The binder covered a largely helical surface of uS4, an archaeal protein of the small ribosomal subunit. Leucine and isoleucine side chains formed the middle of this patch, charged residues lined its edges, and a tryptophan lay in a loop at one end. Two binder helices stretched across it. The structures were computed, and every statement about binding is a prediction drawn from a modelled interface.

Target sequence: MGDPRRLKKKFKSPNKLWDKTRLEEELRLIGEYGLRNKREIWRHKTYLSRIRQQGREIQAAPPQMQQEAIVNLIGRLHRLGILEDGQDTIDDVLNLKINHICNRRLQTFVYRKGLARSVNQARQLIVHKHVAIDGQVVDSPSHLVRKTEENLIDFAPGSPFHDPEHPLRQDNMDLVSNQDESSQESEATDE

Starting binder sequence: DDEEFLRELREMVDDMMEIIERILREIEAENGGMDEEDREEIRADMIDFMMEYLRDLIEEYLAQ

This is the structural model for those sequences.
Amino acid sequence: MGDPRRLKKKFKSPNKLWDKTRLEEELRLIGEYGLRNKREIWRHKTYLSRIRQQGREIQAAPPQMQQEAIVNLIGRLHRLGILEDGQDTIDDVLNLKINHICNRRLQTFVYRKGLARSVNQARQLIVHKHVAIDGQVVDSPSHLVRKTEENLIDFAPGSPFHDPEHPLRQDNMDLVSNQDESSQESEATDE
Amino acid sequence: DDEEFLRELREMVDDMMEIIERILREIEAENGGMDEEDREEIRADMIDFMMEYLRDLIEEYLAQ
């Protein structure tokens, strides 16, 4: 065969290795949600891709099978809180973005509920076992919070931060007083 | 050839740093401000991500 060598020179295409748009999107996820690395981002992208693929497969199925499959998929997504009330169609599934997954991360909930002042503090609290769901410690920032778990997130019983008078809780409480944490979960439970 | 690769790396780092600083400004604006310690932690995380990406690129270049 006359080819003197394989295409070794194709490794000199640095612009093919550099996707500015994708990198910016990933850096934004790190900044907004406190994700740490490519693997964490890739896991959520893969999960989203599987959900969207299920939606496409349902659209291709025979009509009688579509109705049951739609109810099952959308029901699971509602229980996970990935779909909101009123989002009941396959189009709603196909319109999901990675932000909808990241919004369900325990790290995001800890930050938005005011248990932490930042996404990075939220991550540190979780990793160091200071956060619990229904009294059970969860040390994974990427744990996806189900709708039934939202009101059960608190500091772990064995954590110094379980004490409402702890200085960290007082500082974080000042930040939360100006936010619209509209779930009203804390008001409902405080009776 | 090594000189060209190094020049491209420097340009990538400059571009990445500009992107990082823009994202930080946007997050700070969305939050109505940001504590300097929190800002620096997020920047460090973004830089760590960038360095991982660059390390992989350099290793691929050196391996040929």

Each mutant was built on the best design so far, called the template, and compared with it.

The first mutant changed Glu8 to Gln and Tyr53 to Thr, and the modelled interaction got stronger. Glu8 in the first helix had only grazed the target's Pro14, whereas Gln8 lay against its Leu17 and hydrogen-bonded to that residue's backbone. In the second helix, Tyr53 had rested on the target's Trp18 and Lys38. The smaller threonine left Trp18, met the target's Leu23 and hydrogen-bonded to Lys38. Either new bond could have contributed, and both replacements entered the template.

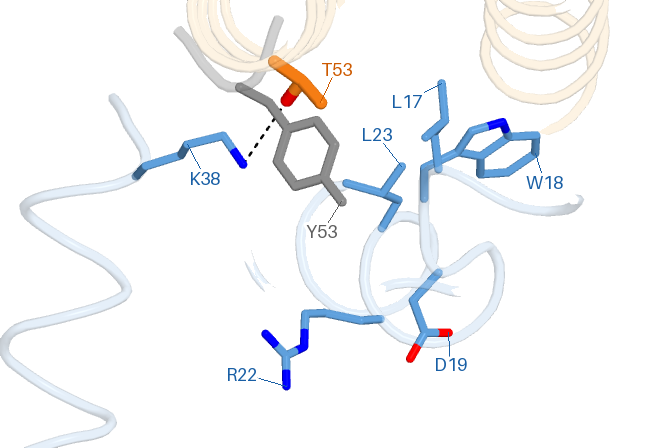
Tyr53 to Thr near the target's Trp18, Leu23 and Lys38, with the old side chain gray, the new one orange and target residues blue. The close-ups each come from a single predicted structure, whose polar contacts are dashed; the discussion ignores those that don't recur across predictions.

Replacing Met46 with Asn and returning Thr53 to Tyr was predicted to weaken binding greatly. Asn46 kept methionine's neighbours, the target's Leu27 and Ile30, and even bonded to the Leu27 backbone, but placing an amide against these hydrocarbon side chains probably carried a cost in lost hydration. Tyr53 also gave up the hydrogen bond to the target's Lys38, so the loss could not be assigned to one position. The template was unchanged.

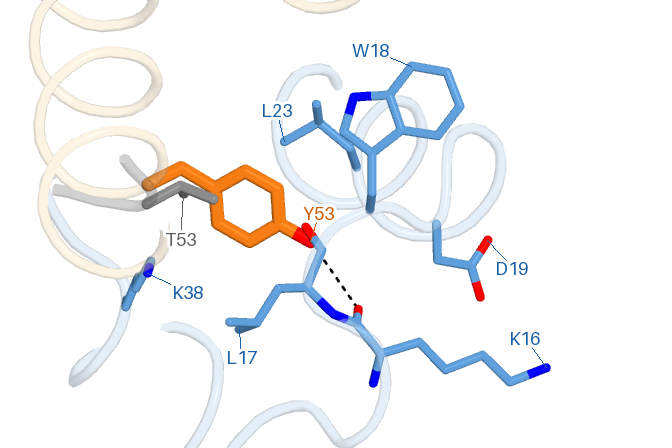
Thr53 to Tyr beside the target's Trp18, Leu23 and Lys38.

With Asp45 to Asn and Asp48 to Gln, predicted affinity increased. Asp45 had hydrogen-bonded to the target's Asn120, while Asn45 leaned on its Arg36. Gln48 brushed the same arginine from a position that had made no lasting contact. Farther along the second helix, the binder's Asp38 gained hydrogen bonds to the target's Ser118 and Asn120. Removing acids near an arginine would not obviously help, so the benefit may have come from the helix settling differently. This mutant became the template.

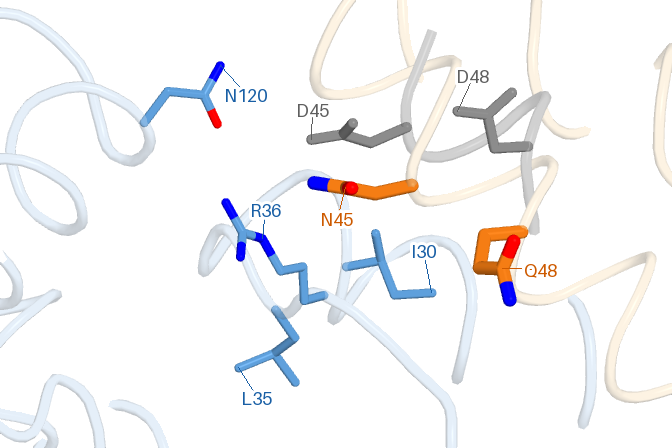
Asp45 to Asn and Asp48 to Gln near the target's Arg36 and Asn120.

Met12 to Ser, together with Ile19 to Leu, left the modelled interaction about the same. Serine lost methionine's contact with the target's Leu23 but stayed against Trp18 and hydrogen-bonded to it. Leu19 retained the target's Lys20, Glu24 and Leu27 and added Leu23, a modest rearrangement for an isomer. Neither replacement was kept.

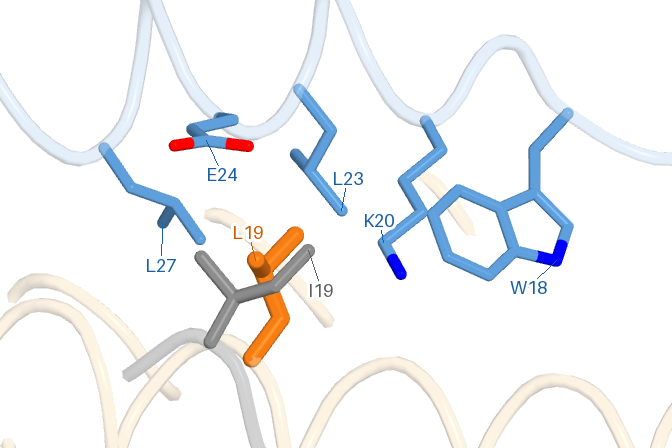
Ile19 to Leu among the target's Lys20, Leu23, Glu24 and Leu27.

A mutant with Ile23 to Trp and Ile27 to Tyr ranked lower and was discarded. Ile23 had sat on the target's Leu27 and Arg28, but tryptophan left the leucine and extended toward Gly31. Tyr27 lost isoleucine's place over that glycine and only skimmed the target's Tyr111. A glycine lets a neighbouring helix approach closely, and one or both rings were probably too bulky for that fit.

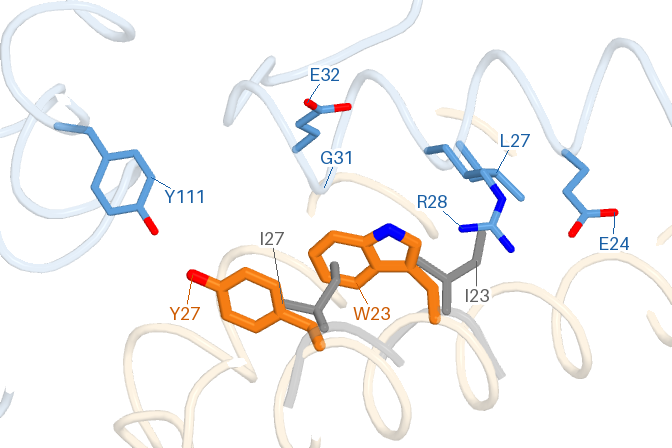
Ile23 to Trp and Ile27 to Tyr near the target's Leu27, Arg28, Gly31 and Tyr111.

Combining Met12 to Ser, Ile27 to Arg and Glu30 to Ala made no appreciable difference to predicted affinity. Ser12 again bonded to the target's Trp18. The flexible Arg27 stayed over the target's Gly31 and hydrogen-bonded to its backbone, suggesting that this site could take a long side chain if it was slender. Binder position 30 made no persistent contact as either residue. The template stood.

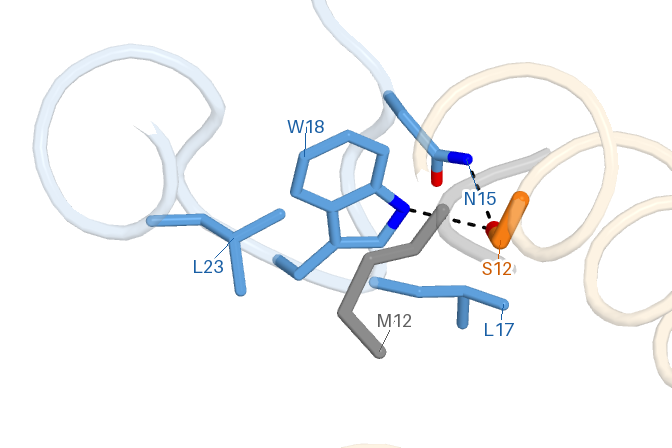
Met12 to Ser beside the target's Leu17, Trp18 and Leu23.

The mutant bearing Met16 to Leu and Arg22 to Glu ranked about level with the template and was set aside. The shorter Leu16 held the target's Leu23 but no longer reached Leu27. Arg22 had formed a salt bridge with the target's Glu24 while lying near the like-charged Arg28, and Glu22 engaged neither. Losing an attraction and a repulsion together may have cost little.

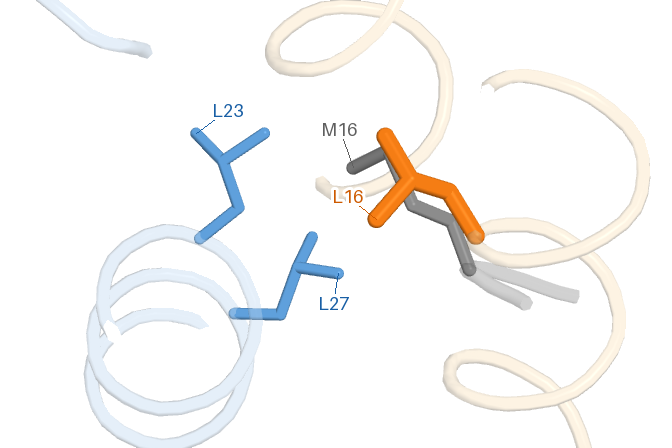
Met16 to Leu next to the target's Leu23 and Leu27.

Predicted binding also held steady after Ile20 to Phe and Phe49 to Tyr. Phe20 met the target's Leu27, as isoleucine had. Tyr49 preserved the broad seat of phenylalanine among the target's Leu23, Glu26, Leu27, Ile30, Lys38 and Ile41, and its hydroxyl bonded to that glutamate. The new bond may only have repaid the cost of taking the polar groups out of water. Neither replacement was carried forward.

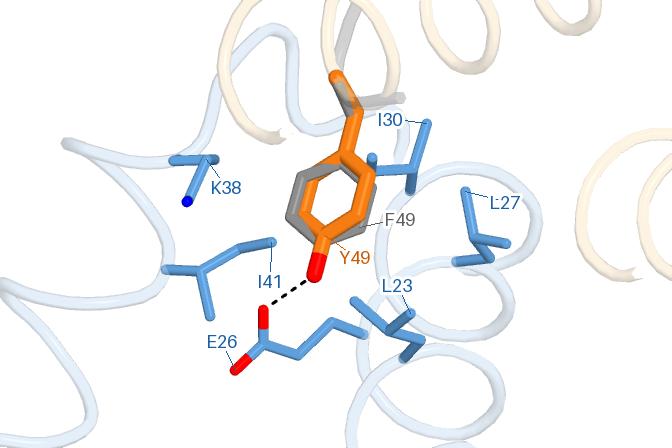
Phe49 to Tyr among the target's Leu23, Glu26, Leu27, Ile30, Lys38 and Ile41.

When Phe5 was changed to Tyr and Glu52 to Arg, the modelled interaction got weaker. The binder shifted on the target, and Tyr5 traded contact with the target's Leu17 for a faint one with Pro14. Glu52 had lain along the target's Lys38 and bonded to its backbone, whereas Arg52 bonded to the backbone of Arg36. The binder's Asp56 lost its salt bridge to Lys38 as well. A positive charge plausibly suited this basic stretch poorly, though the shift obscured the cause. The template was retained.

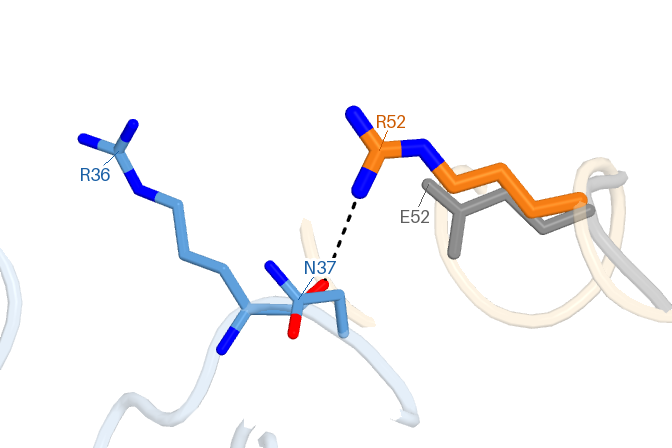
Glu52 to Arg near the target's Arg36 and Asn37, with the old binder laid onto the new pose.

Predicted affinity decreased with Glu26 to Arg and Asp38 to Glu. The first replacement turned a salt bridge with the target's Arg28 into a meeting of like charges. The second kept the charge but lengthened the side chain, which still touched the target's Ser118 while the hydrogen bonds to Ser118 and Asn120 disappeared. Both were credible causes, and both were dropped.

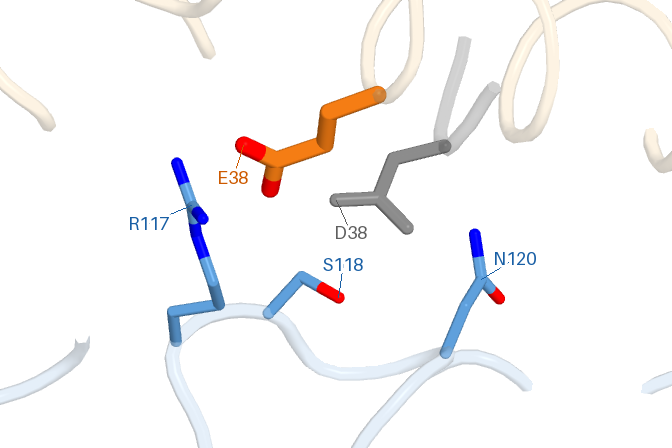
Asp38 to Glu beside the target's Arg117, Ser118 and Asn120.

Arg22 to Met, Glu26 to Asp and Phe49 to Tyr together had little effect on the modelled interaction. Met22 gave up the salt bridge to the target's Glu24 and made only glancing contacts. Asp26, although shorter, still paired with the target's Arg28, which suggested that charge mattered more than length here. Tyr49 again bonded to the target's Glu26. None of these replacements was adopted.

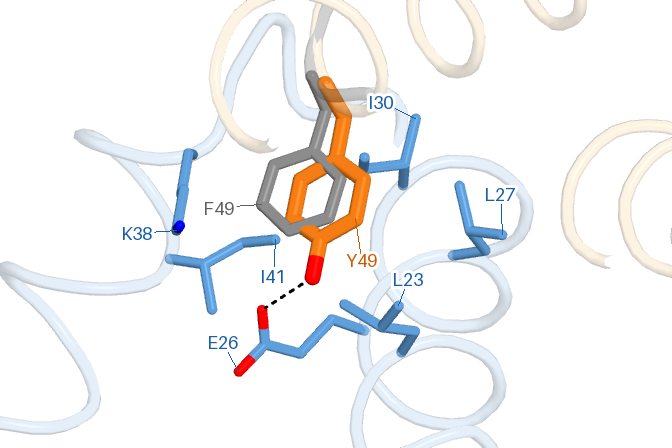
Phe49 to Tyr with the target's Glu26, Leu27, Ile30 and Lys38 around it.

The combination of Asp15 to Tyr, Met16 to Tyr and Glu26 to Asp was predicted to weaken binding. Tyr15 added contacts with the target's Trp18 and Glu24, including a hydrogen bond to the latter, and Tyr16 kept methionine's partners, Leu23 and Leu27. However, the binder's Ile19 parted from the target's Lys20, and its Ile20 from Leu27. Because Asp26 kept its salt bridge and had been tolerated before, crowding by the adjacent rings seemed the likelier cause. The template stayed as it was.

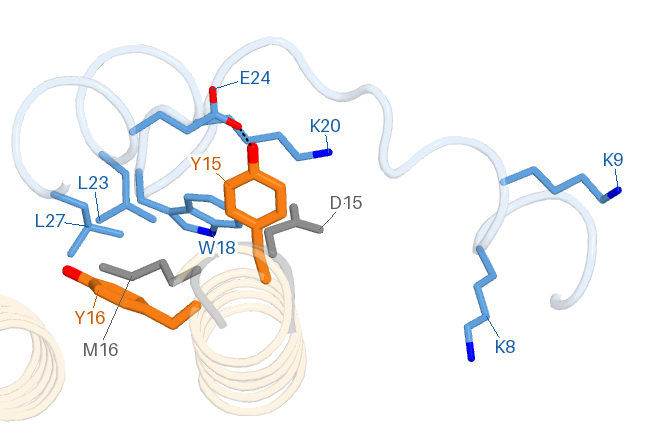
Asp15 to Tyr and Met16 to Tyr near the target's Trp18, Lys20, Leu23, Glu24 and Leu27.

A mutant carrying Met12 to Ser, Ile42 to Thr and Asp56 to Glu ranked higher. Ser12 bonded to the target's Trp18, and the binder's Met16 and Ile19 came into contact with that ring. Ile42 had hardly reached the target, whereas Thr42 offered a hydroxyl to its Asn120. Glu56 lay against the target's Lys38 without aspartate's salt bridge, and the binder's Glu30 gained one with the target's Arg28. Ser12 had appeared in mutants with no predicted gain, so Thr42 was an appealing explanation, but it was not tested alone. All three replacements joined the template.

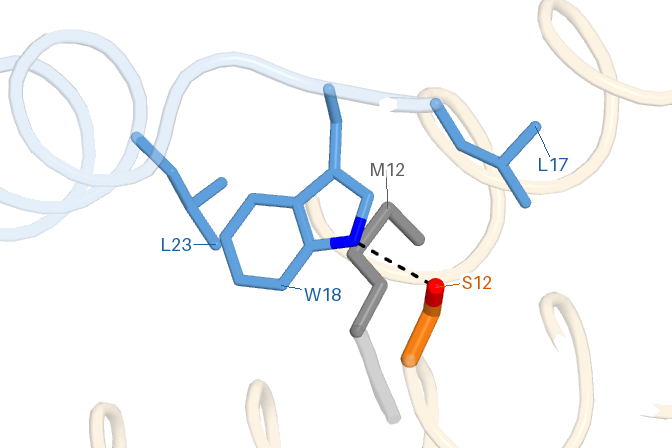
Met12 to Ser near the target's Leu17, Trp18 and Leu23.

Ile23 to Val with Glu40 to Ala left predicted affinity essentially unchanged. Valine, compact and branched like isoleucine, kept the contacts with the target's Glu24, Leu27 and Arg28. Binder position 40 had no regular partner on the target before or after. The mutant was not taken further.

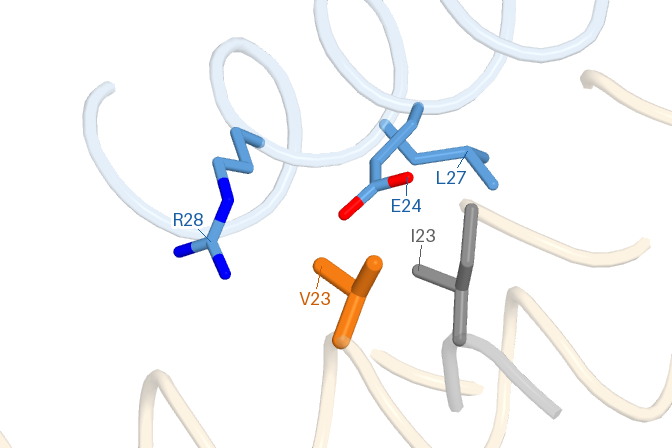
Ile23 to Val against the target's Glu24, Leu27 and Arg28.

The modelled interaction was likewise little altered by Ile27 to Arg and Glu41 to Gln. Arg27 covered the target's Gly31, bonded to its backbone and formed a salt bridge with its Glu32. Gln41 remained against the target's Asn120 but lost the salt bridge to Arg36, and the binder's Glu30 lost its own to Arg28. Gains and losses may have cancelled, and the template was kept.

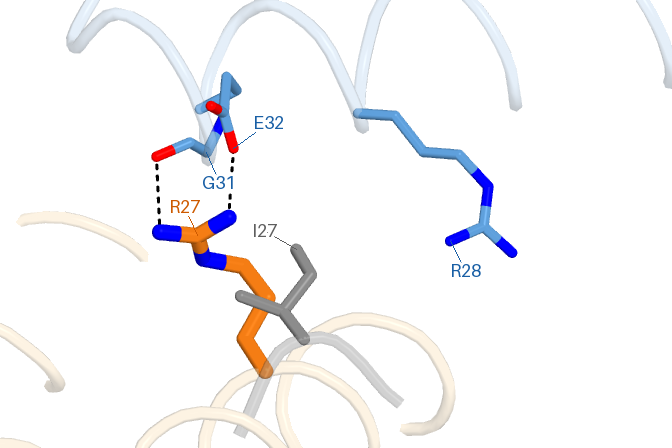
Ile27 to Arg near the target's Arg28, Gly31 and Glu32.

Changing Ile27 to Met and Asp38 to Asn produced a similar ranking to the template, which it did not displace. Methionine lay over the target's Gly31 as isoleucine had. Asn38 preserved the contact with the target's Ser118 and the hydrogen bond to its Asn120, so a short polar side chain seemed sufficient there even without a charge.

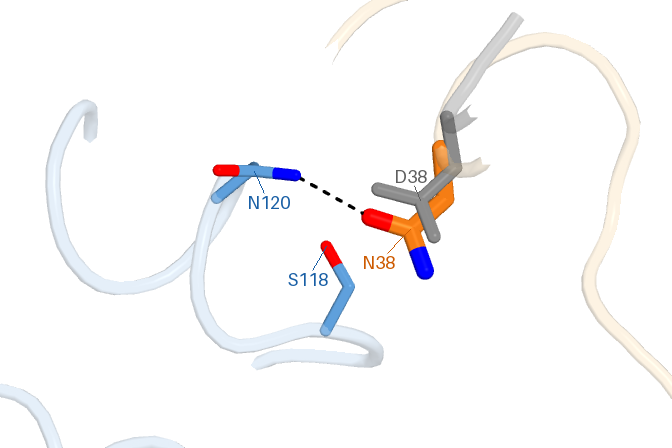
Asp38 to Asn beside the target's Ser118 and Asn120.

The best design overall thus carried Gln8, Ser12, Thr42, Asn45, Gln48, Thr53 and Glu56. It was predicted to bind far more strongly than the starting binder, through a confidently modelled interface.

Final binder sequence: DDEEFLRQLRESVDDMMEIIERILREIEAENGGMDEEDREETRANMIQFMMETLRELIEEYLAQ

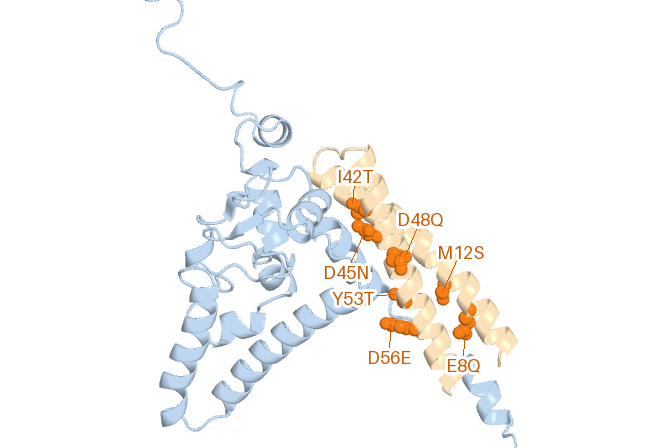
The whole final complex, with the target pale blue, the binder pale orange and the side chains that differ from the start as orange spheres.

The predictions favored a binder that covered the target's Leu23, Leu27 and Ile30 with nonpolar side chains, supplied by Met16, Ile20, Ile23, Met46 and the broadly seated aromatic ring of Phe49. Binder position 23 suited a compact branched residue, and position 27 accepted isoleucine or a flexible chain over the target's Gly31. Around this core, the favored designs placed Phe5 and Gln8 at the target's Leu17, Ser12 at its Trp18, and Glu52 and Thr53 at its Lys38. They also set an acid at binder position 26 opposite the target's Arg28, and short polar residues at 38, 42 and 45 around its Asn120.

The features to avoid, each inferred from mutants with more than one replacement, were large rings at binder positions 15, 16, 23 and 27, a polar residue at 46 combined with tyrosine at 53, arginine at 26 or 52 facing the target's basic residues, and a longer acid at 38. An added hydrogen bond or salt bridge often brought no predicted gain, and the better-ranked designs refined the polar rim while keeping the nonpolar centre covered.